User: The target is the FAD-binding subunit of a putative bacterial oxidoreductase: MALPAGPMIALTAALDGTCLLRRPDGGERRLPVTEFILGPQRTALASGEILRGIDIPASALRRRTAFRRITLSPEGRSGALVIGTRDRAGAFALTVTASTPRPVQLPFAAVPTAAALQQAIAAAIPEDGWYDDVHGAPDWRRHVTGRLAEEIREELAR

The starting binder is a nanobody, numbered sequentially: QVQLQESGGGLVQPGGSLRLSCAASGFTSSIFAVGWFRQAPGKEREFVAASLVDGGFANYADSVKGRFTISTDNAKNTVYLQMNSLNSGDTAVYYCAAAGGGIYSLIRARYYNYWGQGTQVTVSS

Predicted starting complex, target first:
């Protein structure tokens, strides 16, 4: 896959990116970035397909965006990477990456309270849903994800 | 806008203990993580310990695990480093550091925005 690593994928997911895939028979299909990424080093790209591009809606480019990232390892790979958006109508969305095997998105009609945000994260990402590798243990990843999400919530509430 | 001031350094015998303190002032509500680094003469500054400001999940350099403990007292805006079982390899200037920029690495000094002036620890018989 020719896409840049981690942070670019996270950003395009957070901005409602859609992959344009070209099939070997000449057909095309469109797939949200969040559905294109299936897990570590796994995509929905079928045999012989190519990724021609990613479309981002113009409305997504007008959203306020907050970005948070933490690493623990000497290699600098993310233990958690979290992006928040808030549109002009007040709708808030959180995109969790790196601490989970695939992107997780949490939409809200408005910026949530601190408690509501944490409850939504816990509901969407169960105890076994946190990634576990040399760059961070699951309980650490869960903890920092919640903390980064709260920083984002506070920033976008202002 | 955050100022850090270390204290508690000094001369200690091998096997002894010492507790360093780091007082934070200014706009401390922006701090996400705190840490301790050290630098011996002629060597690069190295990571010692770090913690999230809420006191969760401490991280330690392998050379100090089991001997050093980082802790925080947020009511006093103070970070501590308890150093036990000291040896000559622990002789260094110890620096308190804090991070609040939104892009964090607990073990890498360049990701810490605020730094104290350092306090000398000397382990000598």
């Amino acid at each position: 896959m020719a896409l840049p690593a981690g942070p670019m994928i996270a950003l395009t997911a957070a901005l409602d990116g859609t992959c344009l895939l070209r099939r070997p028979d000449g057909g095309e299909r469109r797939l949200p970035v969040t559905e294109f990424i299936l897990g570590p080093q796994r995509t929905a790209l079928a045999s012989g397909e190519i990724l021609r591009g990613i479309d981002i809606p113009a409305s997504a480019l007008r959203r306020r965006t907050a970005f948070r990232r933490i690493t623990l390892s000497p290699e600098g790979r993310s233990g958690a990477l979290v992006i928040g958006t808030r549109d002009r109508a007040g709708a808030f969305a959180l995109t969790v990456t790196a601490s989970t095997p695939r992107p997780v998105q949490l939409p809200f009609a408005a910026v949530p309270t601190a408690a509501a945000l944490q409850q939504a994260i816990a509901a969407a990402i169960p105890e076994d849903g946190w990634y576990d590798d040399v760059h961070g243990a699951p309980d650490w990843r869960r903890h920092v994800t919640g903390r980064l999400a709260e920083e984002i919530r506070e920033e976008l509430a202002r | 806008q955050v100022q850090l001031q270390e204290s508690g350094g000094g001369l200690v015998q091998p096997g002894g203990s010492l507790r360093l303190s780091c007082a934070a002032s200014g706009f401390t509500s922006s701090i996400f993580a705190v840490g301790w680094f050290r630098q011996a003469p002629g060597k690069e500054r190295e990571f010692v310990a770090a913690s999230l400001v809420d006191g969760g999940f401490a991280n330690y350099a392998d050379s100090v695990k089991g001997r050093f403990t980082i802790s925080t007292d947020n009511a006093k805006n103070t970070v501590y480093l308890q150093m036990n079982s000291l040896n000559s390899g622990d002789t260094a200037v110890y620096y308190c550091a804090a991070a609040g920029g939104g892009i964090y690495s607990l073990i890498r000094a360049r990701y810490y925005n605020y730094w104290g002036q350092g306090t000398q620890v000397t382990v000598s018989s």

Where do they meet?

Reply: The target offers a strand (Phe67–Thr71), a loop (Leu72–Pro74) and a helical surface (Asp139–Glu155). The binder's CDR3 pairs with the strand, while CDR1 and CDR2 face the helical surface. All structures and binding effects here are computed, with nothing measured.

User: Is the variant with p.Gly102Leu, p.Tyr104Ser and p.Ser105Phe a worse binder than the start?

Reply: Yes, it is predicted to be far worse, with no reliable pose. These CDR3 positions originally hydrogen-bond to target Arg69 and Thr71. Losing Tyr104's ring, which covers target Ile70 and Leu148, may contribute.

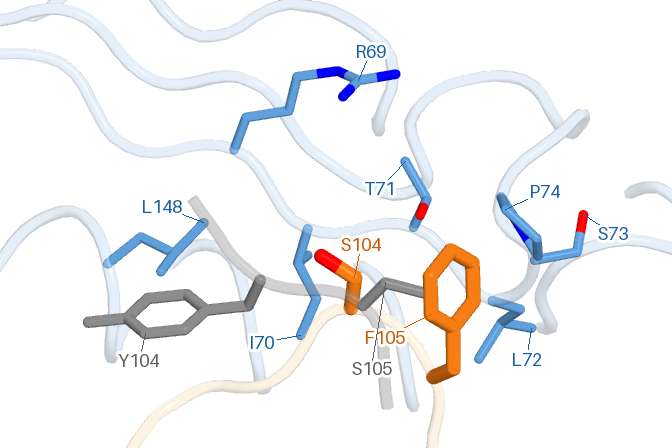
Binder p.Tyr104Ser and p.Ser105Phe near target Ile70 and Thr71, with old side chains gray, new ones orange and target residues blue. Here and below, any dashes link polar atoms that lie close in one sampled model; the text goes by what most predictions agree on, which may be fewer bonds.

User: Would p.Gly102Phe, p.Ile103Leu and p.Tyr104Phe count as affinity-maturing?

Reply: No, predicted affinity erodes sharply, and the pose is uncertain. Phe104 lacks the hydroxyl for bonding to target Glu151, though crowding by Phe102 could also matter.

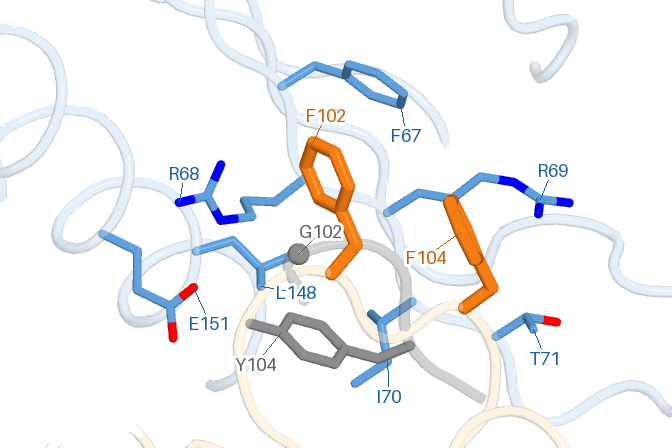
Binder p.Tyr104Phe and p.Gly102Phe near target Arg69 and Glu151.

User: Tell me what p.Ser105Asn and p.Ile107Leu do to affinity.

Reply: They raise it in the prediction, making this the working design. Asn105 keeps serine's hydrogen bond to target Thr71, and its longer amide also reaches Ser73's backbone. Residue 107 shifts from target Pro74 to Leu72 and Ser73. Either substitution could be responsible.

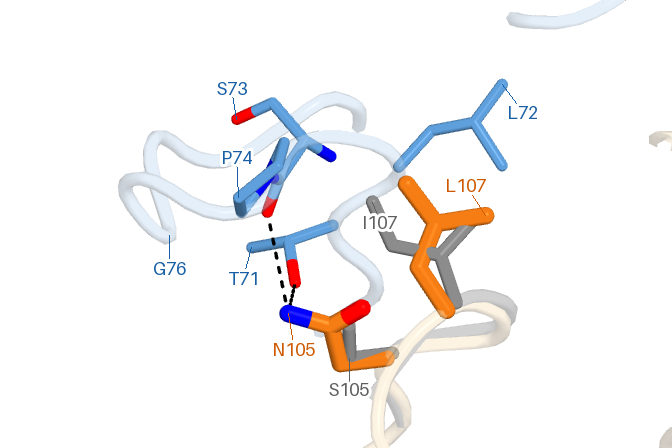
Binder p.Ile107Leu and p.Ser105Asn beside target Thr71–Pro74.

User: Would the p.Leu52Trp, p.Phe57Asp and p.Leu107Phe variant outcompete the working design?

Reply: No, it is expected to lose badly, and no dependable pose emerges. The substitutions enlarge two contacting leucines and replace the CDR2 ring lying against target Asp139, Trp140 and His143 with a charge that Asp139 might repel.

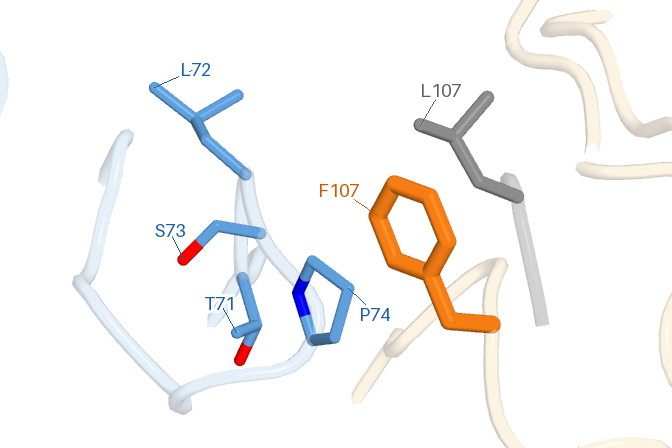
Binder p.Leu107Phe near target Leu72 and Ser73.

User: What do p.Phe32His, p.Leu52Phe and p.Leu106Phe do to the strength of the complex?

Reply: They weaken it greatly in the model. CDR1's Phe32 rests on target Ile70, Arg147 and Leu148; the more polar histidine touches only Glu151. Phe52 moves from target His143 toward Ile70, and binder Asp54 loses its bond to His143. Phe106 keeps leucine's partners.

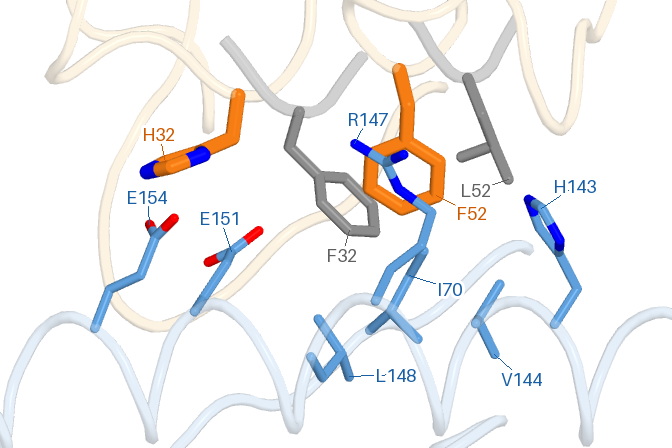
Binder p.Phe32His and p.Leu52Phe near target Ile70, His143 and Arg147.

User: Is the p.Gly100Ser, p.Gly102Arg and p.Ile103Glu variant worse than the working design?

Reply: No, it is predicted to be better, and becomes the working design. Arg102 keeps the backbone bond to target Arg69, adds packing on Phe67 and Arg68, and forms a salt bridge with Glu155, despite Arg68's nearby positive charge. Glu103 still touches target Phe67 and gains a salt bridge with Arg69. Binder Gly101's backbone now bonds to Arg68, while Ser100 makes no lasting contact. Charge pairing plausibly explains the gain.

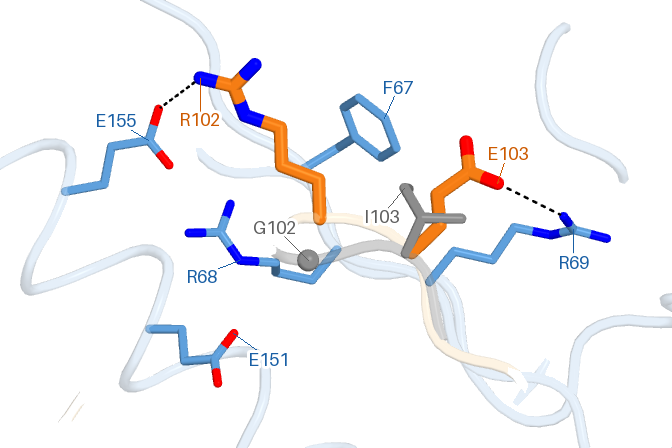
Binder p.Gly102Arg and p.Ile103Glu near target Arg68, Arg69 and Glu155.

User: Would p.Phe32Lys and p.Asp54Ser mature affinity?

Reply: No, computed affinity falls steeply. Lys32 leaves phenylalanine's largely hydrophobic patch for target Glu151. In CDR2, neutral Ser54 hydrogen-bonds to target Arg147 but lacks aspartate's salt bridge there and its bond to His143.

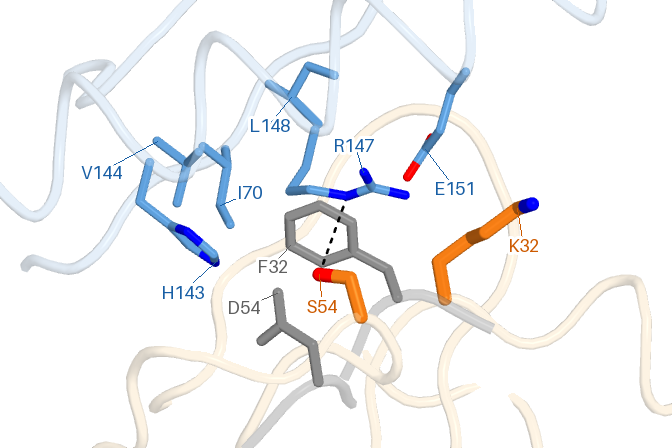
Binder p.Phe32Lys and p.Asp54Ser near target Arg147 and Glu151.

User: Tell me how p.Gly101Arg and p.Tyr104Gln affect affinity.

Reply: They are predicted to lower it drastically, leaving the pose unresolved. Glutamine lacks tyrosine's broad packing surface, and Arg101 puts positive charge where glycine bonds to target Arg68.

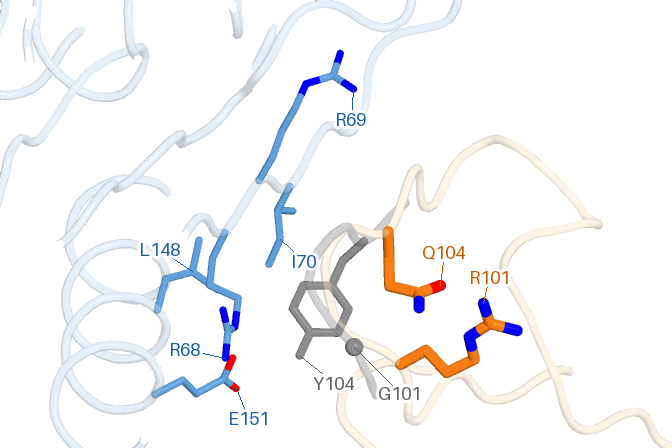
Binder p.Tyr104Gln and p.Gly101Arg near target Arg68 and Ile70.

User: Would the p.Ser29His, p.Phe57Val and p.Gly101Asp variant outcompete the working design?

Reply: No, it would probably lose by a wide predicted margin. The smaller Val57 keeps target Trp140 but loses Asp139 and His143. Asp101 gives up the backbone bond to target Arg68, and His29 loses serine's faint contact with Glu154.

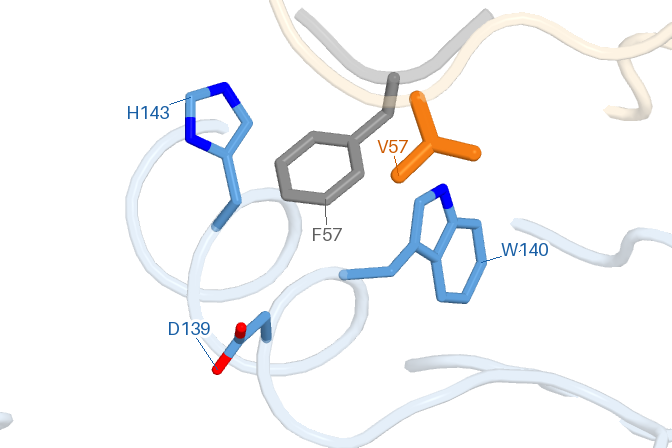
Binder p.Phe57Val near target Asp139, Trp140 and His143.

User: What do p.Phe32His and p.Leu52Gln do to the complex's strength?

Reply: They weaken the modelled complex severely. His32 hydrogen-bonds to target Glu151 but abandons phenylalanine's patch, and Gln52 leaves His143, only grazing Ile70, Trp140 and Val144. One polar bond seems poor compensation for lost packing.

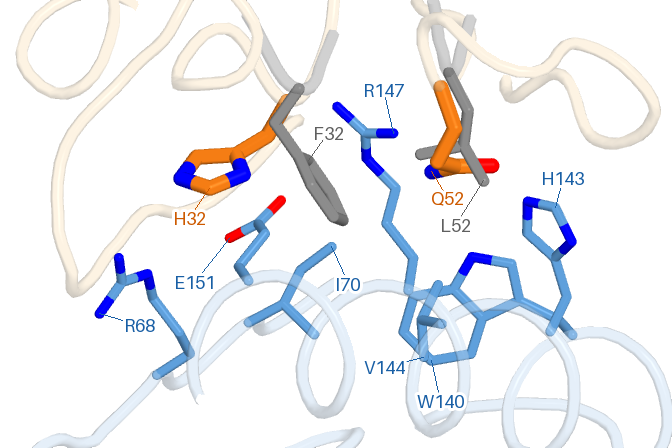
Binder p.Phe32His and p.Leu52Gln near target Ile70, His143 and Glu151.

User: Is the p.Arg102Gly, p.Asn105Ser and p.Arg108Lys variant a worse binder?

Reply: Yes, by prediction it is worse. The two reversions remove the salt bridge to target Glu155 and the bond to Ser73. Lys108 touches target Pro74 without arginine's hydrogen bond to its backbone.

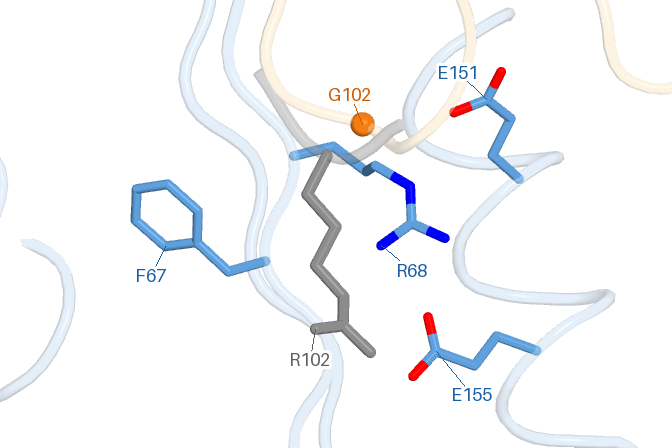
Binder p.Arg102Gly near target Phe67, Arg68 and Glu155.

User: Would p.Phe32Met, p.Leu52Phe and p.Asp54Gln be affinity-maturing?

Reply: No, they erode predicted affinity. Phe52 broadens its packing to target Ile70, Trp140 and Val144, but Met32 retains only Arg147, and neutral Gln54 loses both the salt bridge and the His143 bond.

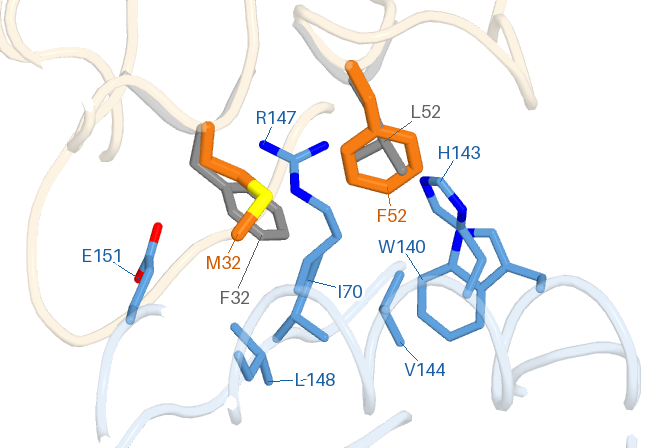
Binder p.Leu52Phe and p.Phe32Met near target Ile70, Val144 and Arg147.

User: Tell me what p.Phe32Gly and p.Tyr104His do to affinity.

Reply: Predicted affinity plunges, and the binder cannot be placed confidently. Both original rings cover target Ile70 and Leu148, so removing one and shrinking the other probably leaves that patch exposed.

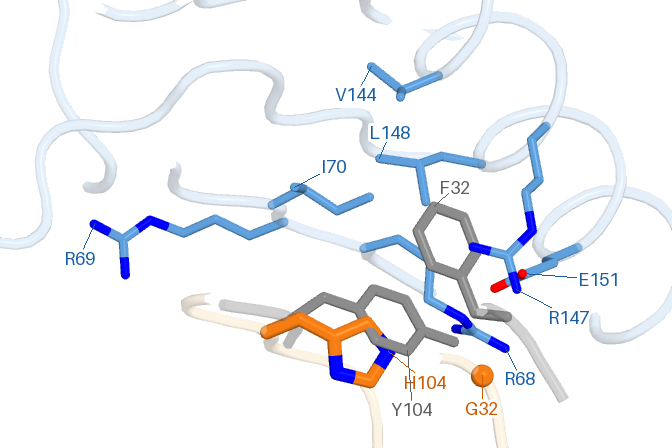
Binder p.Tyr104His and p.Phe32Gly near target Ile70 and Leu148.

User: Would the p.Asp54Tyr and p.Arg108Leu variant outcompete the working design?

Reply: Plausibly not; they look evenly matched in the model, so the working design stays. Tyr54 trades the salt bridge for packing on target Arg147 and bonds to His143 through its backbone. Leu108 only brushes target Pro74. New contacts from binder Phe32 to Val144 and Arg147 may offset the losses.

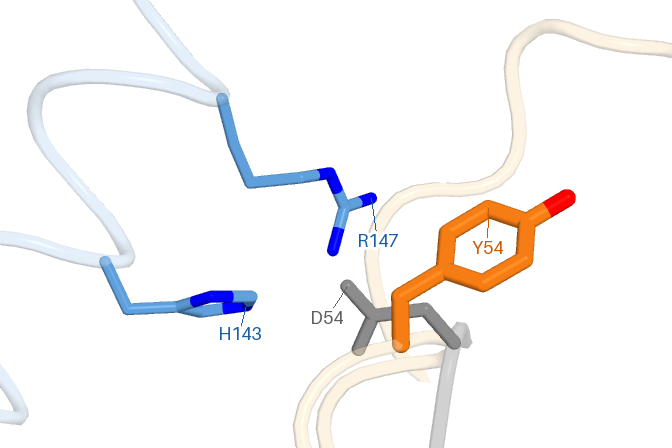
Binder p.Asp54Tyr near target His143 and Arg147.

User: What do p.Ser30Gly and p.Tyr104Lys do to the strength of the complex?

Reply: They are expected to weaken it. Lys104 keeps the strand pairing and packing on target Ile70 and Leu148, and forms a salt bridge with Glu151. However, it sits near positive Arg68, which may repel it and which loses its bond to binder Gly101. Gly30 drops a marginal contact with Glu151.

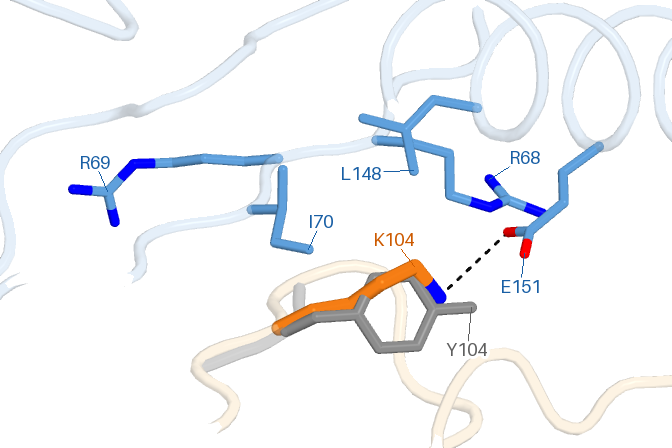
Binder p.Tyr104Lys near target Arg68 and Glu151.

User: Is the p.Asp54Tyr and p.Arg108Pro variant worse than the working design?

Reply: Yes, far worse in the prediction, with no trustworthy pose. Tyr54 is tolerated alongside Leu108, which implicates proline. Its rigid ring may distort CDR3 beside target Pro74.

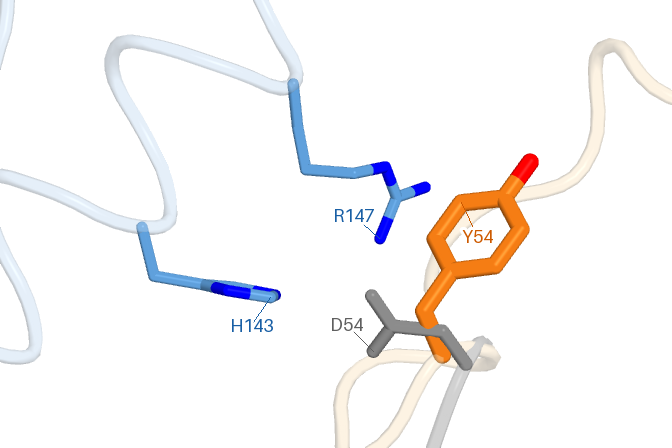
Binder p.Asp54Tyr near target His143 and Arg147, overlaid on the working design's pose.

User: Would p.Asp54Thr, p.Phe57Tyr and p.Arg108Trp mature affinity?

Reply: No, modelled affinity declines. Tyr57 preserves phenylalanine's contacts, while Thr54 and Trp108 merely lean on target Arg147 and Pro74. Lost polar bonds may matter, though the tolerated Tyr54 and Leu108 pair also gives some up.

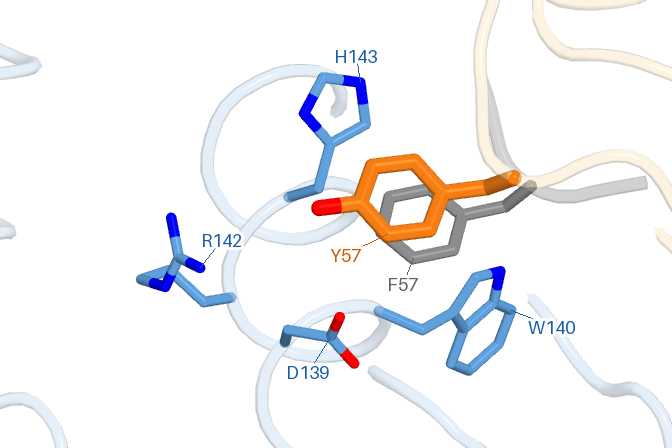
Binder p.Phe57Tyr near target Asp139, Trp140 and His143.

User: Tell me how p.Phe57Leu and p.Leu106Lys affect affinity.

Reply: They lower predicted affinity sharply, and no convincing pose remains. Leu57 removes the ring against target Trp140 and His143, and Lys106 brings charge near hydrophobic Ile70, which leucine touches lightly. Their shares cannot be separated.

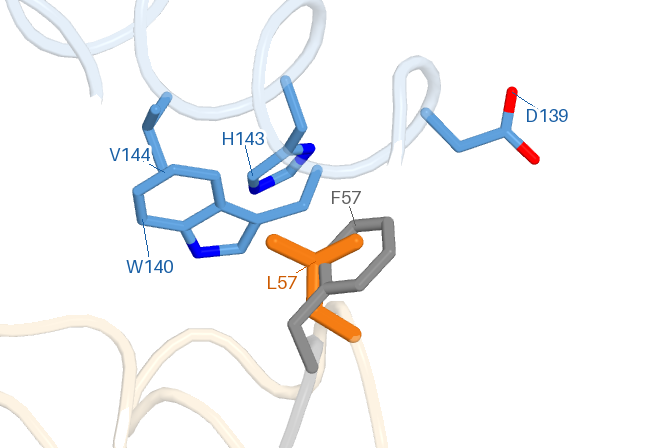
Binder p.Phe57Leu near target Trp140 and His143.

User: Which design is best overall, and what does this target want?

Reply: The best carries p.Gly100Ser, p.Gly102Arg, p.Ile103Glu, p.Ser105Asn and p.Ile107Leu, and is predicted to improve on the start, with a confidently modelled interface: QVQLQESGGGLVQPGGSLRLSCAASGFTSSIFAVGWFRQAPGKEREFVAASLVDGGFANYADSVKGRFTISTDNAKNTVYLQMNSLNSGDTAVYYCAAASGREYNLLRARYYNYWGQGTQVTVSS

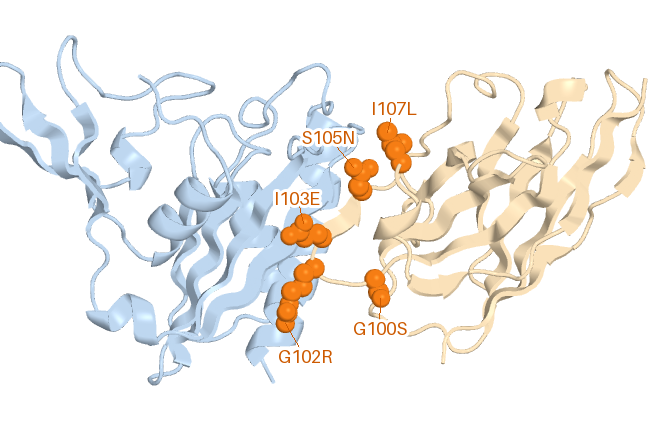
The final complex, with the target pale blue, the binder pale orange and substituted side chains as orange spheres.

The predictions favor a CDR3 that pairs its backbone with target Arg69 and Thr71 and adds complementary side chains: Arg102 for Glu155, Glu103 for Arg69, and Asn105 for Thr71 and Ser73, with Leu107 against Leu72.

They also favor aromatic rings at binder positions 32 and 104, over target Ile70 and Leu148, and at 57, against Trp140 and His143. Tyr104 additionally bonds to Glu151. Leucine suits position 52, glycine suits 101, and aspartate or possibly tyrosine at 54 engages target His143 and Arg147.

They disfavor replacing those rings with small, polar or charged side chains, and placing proline at 108. Because the substitutions come in groups, these preferences for individual positions remain inferences.